# Designing a nanobody against a DUF4844 domain-containing protein

The target is a DUF4844 domain-containing protein from Bacteroidota: MQEKLNKIVRLEALKSEPKFISNDFYTGLSCKENEEELIKELNNTIDTFIENTQDKNISEQEYQKLISECLTMFNKYNLDTEDKEYIANFFEKIMDAIELETSGGALNEWLYGFKF

The starting nanobody, numbered sequentially rather than by an antibody scheme: QVQLVESGGGLVQAGGSLRLSCAASGFTDSGYSSAWFRRAPGKEREFVAYIRKDGRRTEYTDSVKGRFTISRDHAKNTVSLQMNSLRPEDTAVYYCAKFRLYGGGVEQYWGQGTRVTVSA

Backbone model:
């Protein structure tokens, strides 16, 4: 119970974070026309993890499958290298929030195109 | 010219250890993530271990967790795979690979492989 609540609190905090903000390591979103849609897609991803964390004792493999499925929702955008790395890093923040140590290869497959 | 060369393979008894090494030449490997894959006789190449370009995240296939350790040495421009508690099922040709995102695509390099044979 407390473990699920802690995960949900961390996920809600991620939902509140500003997204695609430029800094010394990221120049901001390459195609700004897509910004609103991409922010919505990231927030939908977080909601998916919140819902599945609330509904049951979700397994490591089930979380890894969610990561893989949610990543496919970003395939339709024309993301450059920095944008892909930004999104992958955001998914790593989701993994940290739910205490998942490995994506089971999902992130690497999405980034590099190889089955891991 | 970019090359990845694996070394350290050989014949070992079950329960033994080997340390594989992957030397990169023709580039500085900063900015590349690294992985080991293996191909057993008659099987498809499968993932073994991964280390992110900054060294801060590793991943392993389930069958090697707790037995194999991937690491990198920036000074030597090498990536290593320490393989402990080896089993006959670990018999395969092991391949080093390096990856990065570049120019809107994926830049990748693969070695020729090093053979590991684990006898009962």
């Amino acid at each position: 119970m407390q473990e699920k609540l802690n995960k949900i609190v961390r996920l809600e905090a991620l939902k509140s974070e500003p997204k695609f903000i430029s800094n010394d390591f990221y120049t901001g979103l390459s195609c700004k026309e897509n910004e609103e849609e991409l922010i919505k897609e990231l927030n939908n991803t977080i909601d998916t993890f919140i819902e599945n964390t609330q509904d049951k004792n979700i397994s490591e493999q089930e979380y890894q499958k969610l990561i893989s499925e949610c990543l496919t929702m970003f395939n339709k955008y024309n993301l450059d290298t920095e944008d892909k790395e930004y999104i992958a890093n955001f998914f790593e923040k989701i993994m940290d929030a739910i205490e998942l140590e490995t994506s089971g290869g999902a992130l690497n497959e999405w980034l590099y195109g190889f089955k891991f | 010219q970019v090359q990845l060369v694996e070394s350290g393979g050989g014949l070992v008894q079950a329960g033994g250890s080997l340390r594989l090494s992957c030397a990169a030449s023709g580039f500085t490997d900063s900015g590349y993530s690294s992985a080991w894959f293996r191909r057993a006789p008659g099987k498809e190449r499968e993932f073994v271990a991964y280390i992110r370009k900054d060294g801060r995240r590793t991943e392993y296939t389930d069958s090697v967790k707790g037995r194999f350790t991937i690491s990198r040495d920036h000074a030597k421009n090498t990536v290593s795979l320490q393989m402990n508690s080896l089993r006959p099922e670990d018999t395969a040709v092991y391949y080093c690979a390096k990856f990065r995102l570049y120019g809107g695509g994926v830049e990748q390099y693969w070695g020729q492989g090093t053979r590991v044979t684990v006898s009962a």

Every structure and binding outcome here is computed, not measured.

## CDR1 and CDR2 against the target's C-terminal stretch

Round 1 pairs S33A with Q108K, and the variant is predicted to bind about as well as the start. In CDR1, S33 hydrogen-bonds to target Y112, while alanine simply rests against that tyrosine. In CDR3, lysine reaches target F114, where glutamine had no stable partner. The new packing may offset the lost bond, and the start remains the working design.

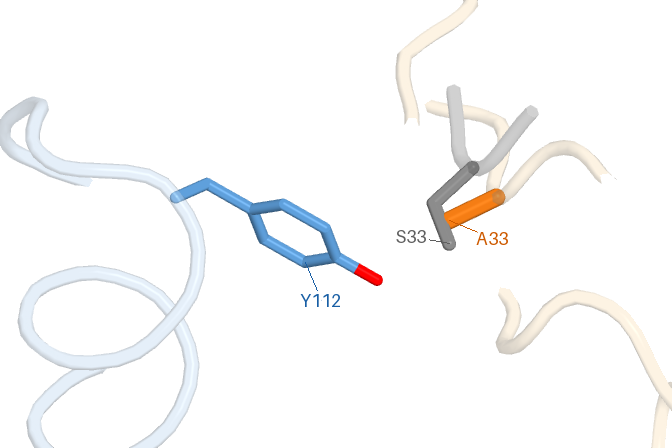
S33A beside target Y112, with the old side chain in gray, the new one in orange and the target in blue. Throughout, dashed lines are the polar contacts of just the one model drawn; the text counts only contacts that most of the models share.

In round 2, E59G has no real effect on predicted binding. This CDR2 glutamate hydrogen-bonds to target T102, S103 and the backbone of G105. Glycine gives all that up, and binder Y50 also loses target N108. Perhaps these polar groups are nearly as well satisfied by water. The mutation is not kept.

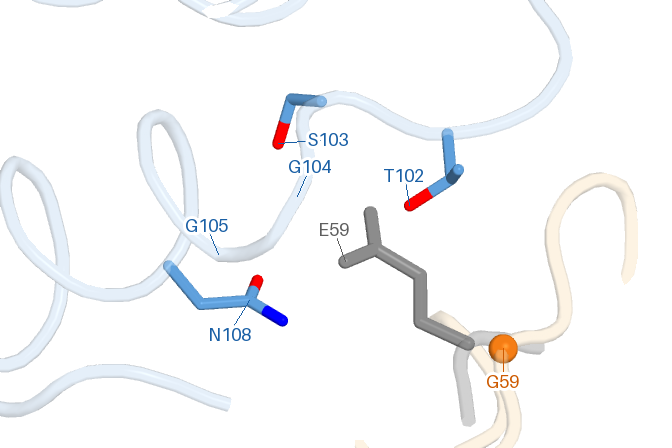
E59G with target T102 through G105 and N108.

Carrying Y50W and R100L in round 3, the binder is expected to be no stronger or weaker. At CDR2 position 50, tryptophan loses tyrosine's hydrogen bond to target N108, but still lies against N108 and F116 and adds Y112. In CDR3, R100 only grazes target Y112, and leucine makes no lasting contact. It looks like an even trade, and neither mutation is kept.

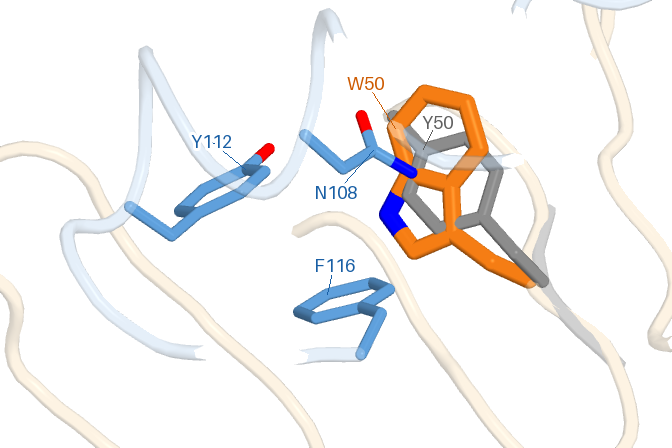
Y50W among target N108, Y112 and F116.

## CDR3 between target T81 and Y112

Round 4's S33Y, L101Y variant is predicted to bind far worse. Beforehand, L101 in CDR3 nestles among target T81, K84, L111 and Y112, and binder S33 bonds to that same Y112. The variant cannot be placed reliably on the target, so there are no new contacts to read. Two bulky rings may crowd this site, though neither can be blamed alone. Both are dropped.

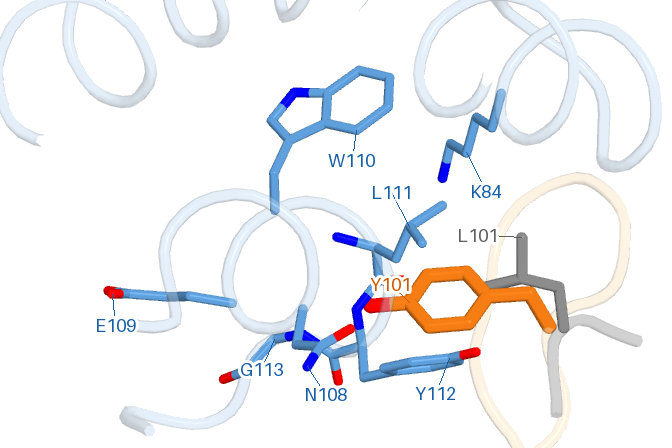
L101Y laid onto the earlier design's pose, with target K84 and N108 through G113.

In round 5, S33A with L101P improves predicted binding. A33 again trades its hydrogen bond for packing against target Y112. Proline keeps leucine's contacts with target L111 and Y112, meets E85, and hydrogen-bonds through its backbone to T81. The backbone of binder G103 also gains a bond to target K84, although binder Y50 and E59 lose some hydrogen bonds.

Proline's ring restricts the main chain, so it may hold CDR3 in a shape that presents its backbone to the target helix. This round does not separate the two mutations, and both enter the working design.

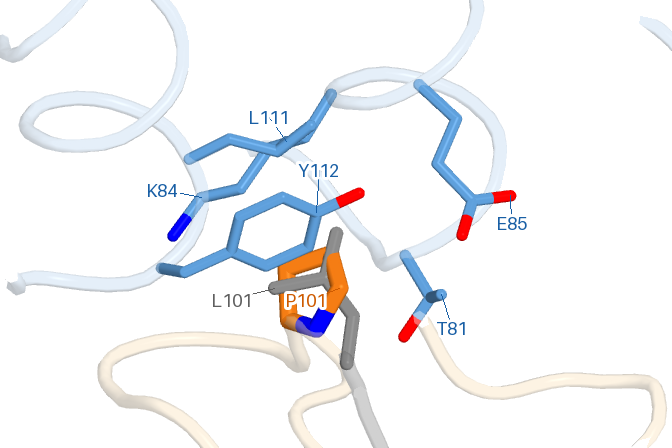
L101P among target T81, K84, E85, L111 and Y112.

With T28D and P101L in round 6, the nanobody is expected to be a weaker binder than the working design. Position 28 in CDR1 has no persistent contact as either residue. Leucine recovers its earlier packing, but the backbone bonds from binder 101 to target T81 and from binder G103 to target K84 disappear. That points toward the proline's removal as the cause. Neither mutation is kept.

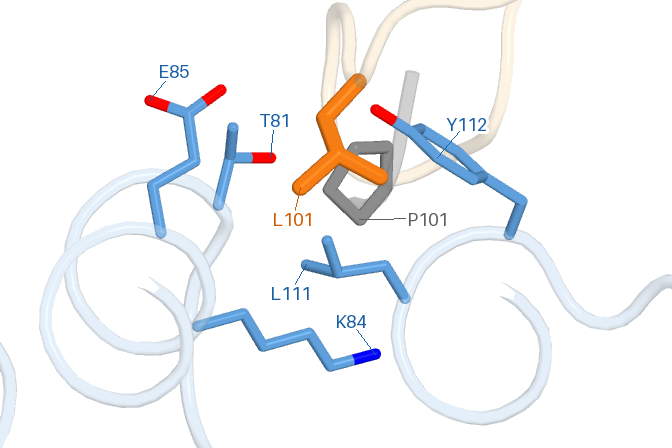
P101L with target T81, K84, E85, L111 and Y112.

The P101L, Y102R variant of round 7 is also predicted to bind worse. At CDR3 position 102, arginine only brushes target T81, just as tyrosine does. The same two backbone bonds vanish, and new contacts from binder Y50 to target N108 and F114 apparently do not compensate. The working design stands.

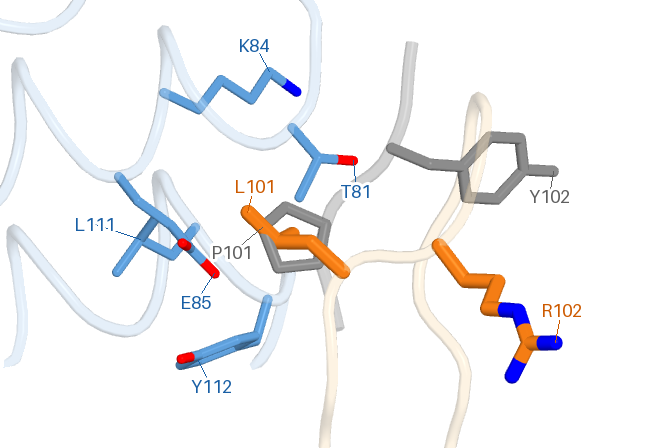
P101L and Y102R near target T81, K84, E85, L111 and Y112.

In round 8, Y102V alone greatly improves predicted binding. Where tyrosine hardly reaches target T81, the valine residue hydrogen-bonds through its backbone to target K84, taking over from binder G103. Moving one bond does not obviously explain so large a gain. A smaller aliphatic side chain may let the loop settle more comfortably against the helix. V102 joins the working design.

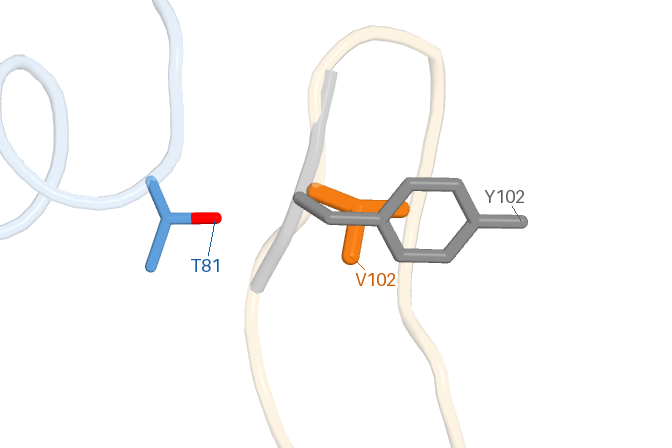
Y102V beside target T81.

Round 9 brings A35L and R100N, and the result is modelled as a weaker binder. Leucine at CDR1 position 35 makes fuller contact with target F114 than alanine does. Binder R100, which by now hydrogen-bonds to target T81, becomes a shorter asparagine that only skims T81 and E85. CDR2 contacts shift too, with R57 and E59 losing bonds to the target loop at E101 and T102. These losses may outweigh the added packing, but either mutation could be responsible, and both are discarded.

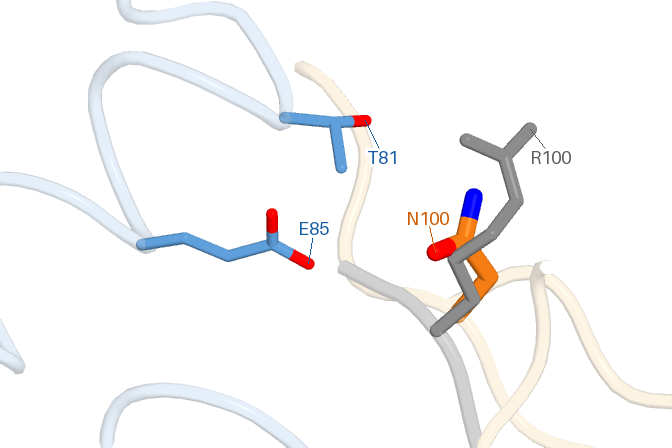
R100N near target T81 and E85.

## CDR2 at target E92, alongside CDR3

Round 10's R57K variant is predicted to bind far worse. In CDR2, arginine forms both a salt bridge with target E92 and a hydrogen bond to the backbone of target E101. Lysine keeps only the salt bridge. Binder E59 also loses its bond to target T102, and framework F47 leaves target F114. Charge alone seems insufficient here, probably because arginine's broad guanidinium group can serve several partners at once. R57 stays.

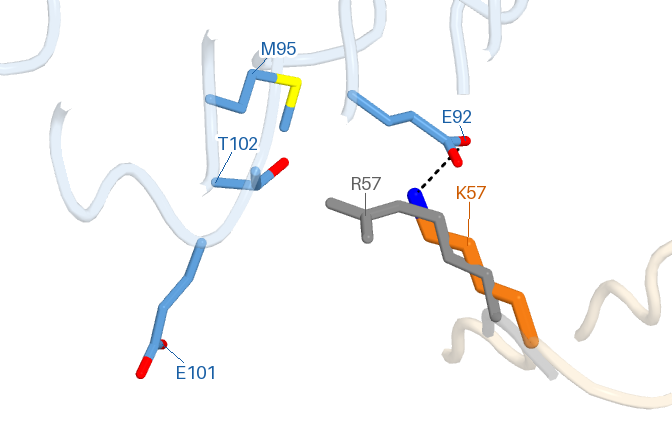
R57K with target E92, M95, E101 and T102.

In round 11, P101L by itself sharply weakens predicted binding. Leucine still touches target T81, L111 and Y112, but the backbone bonds from binder 101 to target T81 and from binder V102 to target K84 are gone. Extra hydrogen bonds from binder Y50 and E59 do not rescue it. This isolates the proline's value and supports the idea that it shapes the loop, so P101 is retained.

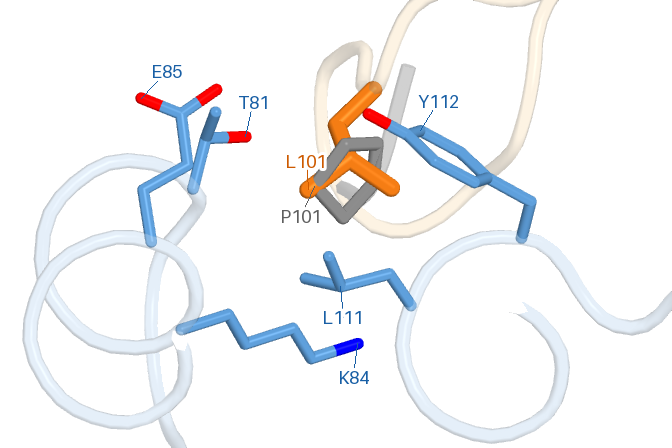
P101L against target T81, K84, E85, L111 and Y112.

Carrying R52K and V102L in round 12, the nanobody is expected to be a stronger binder. At CDR2 position 52, lysine preserves the salt bridge with target E92 and adds a hydrogen bond to target N89. Binder L102 keeps the backbone bond to target K84, and G103 now bonds there as well. Either mutation could supply the gain, and both enter the working design. Notice that the same arginine-to-lysine swap that loses a partner at 57 finds an extra one at 52.

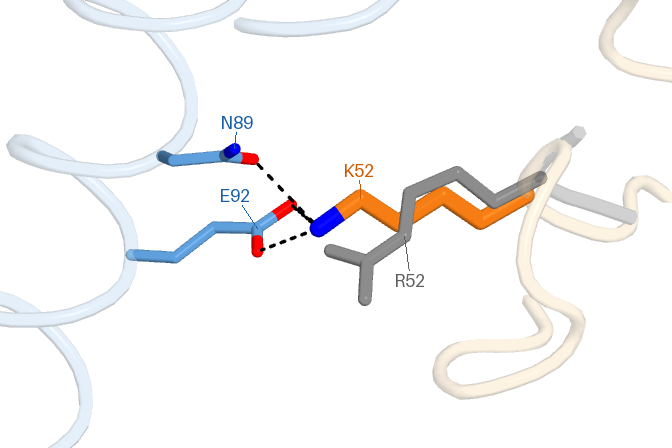
R52K beside target N89 and E92.

Round 13's R57Y, G103R variant is predicted to bind far worse. R57 now forms salt bridges with both target E92 and D96. Tyrosine touches target M95 and bonds to the backbone of target S103, but has no charge to offer those acids. In CDR3, R103 lies against target N78 and D80 and loses glycine's backbone bond to K84. Either loss could account for the drop, and neither mutation is kept.

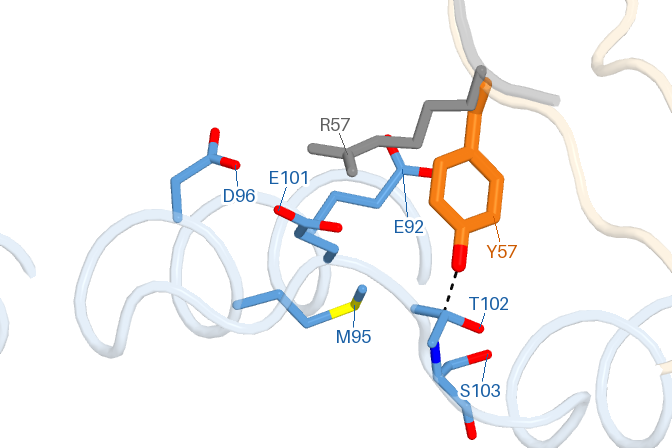
R57Y with target E92, M95, D96 and E101 through S103.

## The CDR3 backbone and the target's aromatic residues

In round 14, P101L, now next to L102, greatly weakens predicted binding. Leucine fits against target T81, K84, L111 and Y112, yet the backbone bond to T81 goes, and binder L102 and G103 both lose their bonds to K84. One side chain appears to govern how its neighbours meet the target. The working design keeps proline.

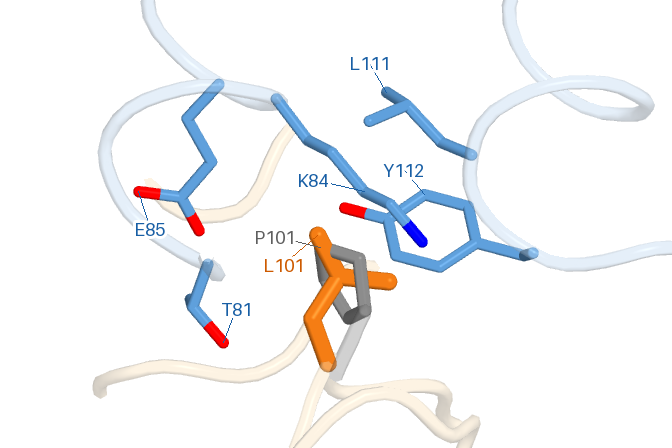
P101L surrounded by target T81, K84, E85, L111 and Y112.

With E59Q and P101R in round 15, the binder is expected to be much weaker. Glutamine at CDR2 position 59 keeps the hydrogen bond to target T102 but loses contact with F116. Arginine at 101 gains a bond to the backbone of target L111, while the CDR3 backbone bonds from 101 and 102 are lost. It also puts a positive charge close to target K84. Repulsion and an altered loop are plausible causes, though the pair is not separated. Both are dropped.

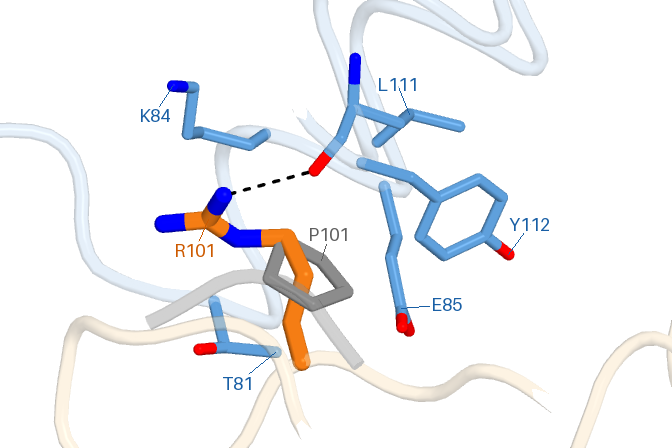
P101R among target T81, K84, E85, L111 and Y112.

The P101L, Q108K variant of round 16 is predicted to bind far worse. Binder K108 again reaches target F114, but leucine comes with the familiar loss of backbone bonds from binder 101 to target T81 and from binder L102 to target K84. The added lysine contact seems no substitute, and the working design is unchanged.

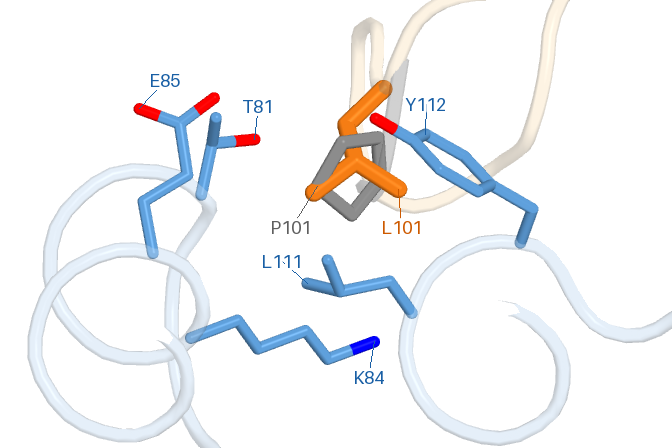
P101L next to target T81, K84, E85, L111 and Y112.

## The whole interface

The best design is the one from round 12, which carries S33A, R52K, L101P and Y102L relative to the start. It has a confidently modelled interface and is predicted to bind far better than the starting nanobody.

Its sequence: QVQLVESGGGLVQAGGSLRLSCAASGFTDSGYASAWFRRAPGKEREFVAYIKKDGRRTEYTDSVKGRFTISRDHAKNTVSLQMNSLRPEDTAVYYCAKFRPLGGGVEQYWGQGTRVTVSA

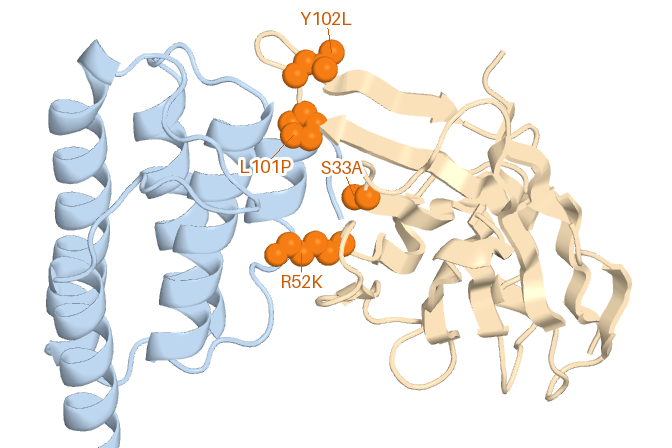
The final complex, with the target in pale blue, the binder in pale orange and side chains that differ from the start as orange spheres.

The predictions most consistently favor a CDR3 whose backbone can hydrogen-bond to target T81 and K84. That means proline at binder 101, followed by valine or leucine at 102, with glycine retained at 103. Leucine at 101 is costly despite its packing, and tyrosine and arginine there appear only in double mutants that fare much worse.

In CDR2, they favor positive side chains facing the target's acidic helix: K53 at E85, K52 at N89 and E92, and R57 spanning E92 and D96. Keep arginine at 57, where even lysine is a poor replacement.

Around target Y112, F114 and F116, the favored design offers a largely nonpolar surface made of binder A33, F37, F47, Y50, F99 and V106. Position 33 is safest kept small, and the hydrogen bonds from binder Y50 and E59 look dispensable, at least in the starting design. Avoid gaining side-chain contacts at the expense of the CDR3 backbone bonds or the salt bridges of R57.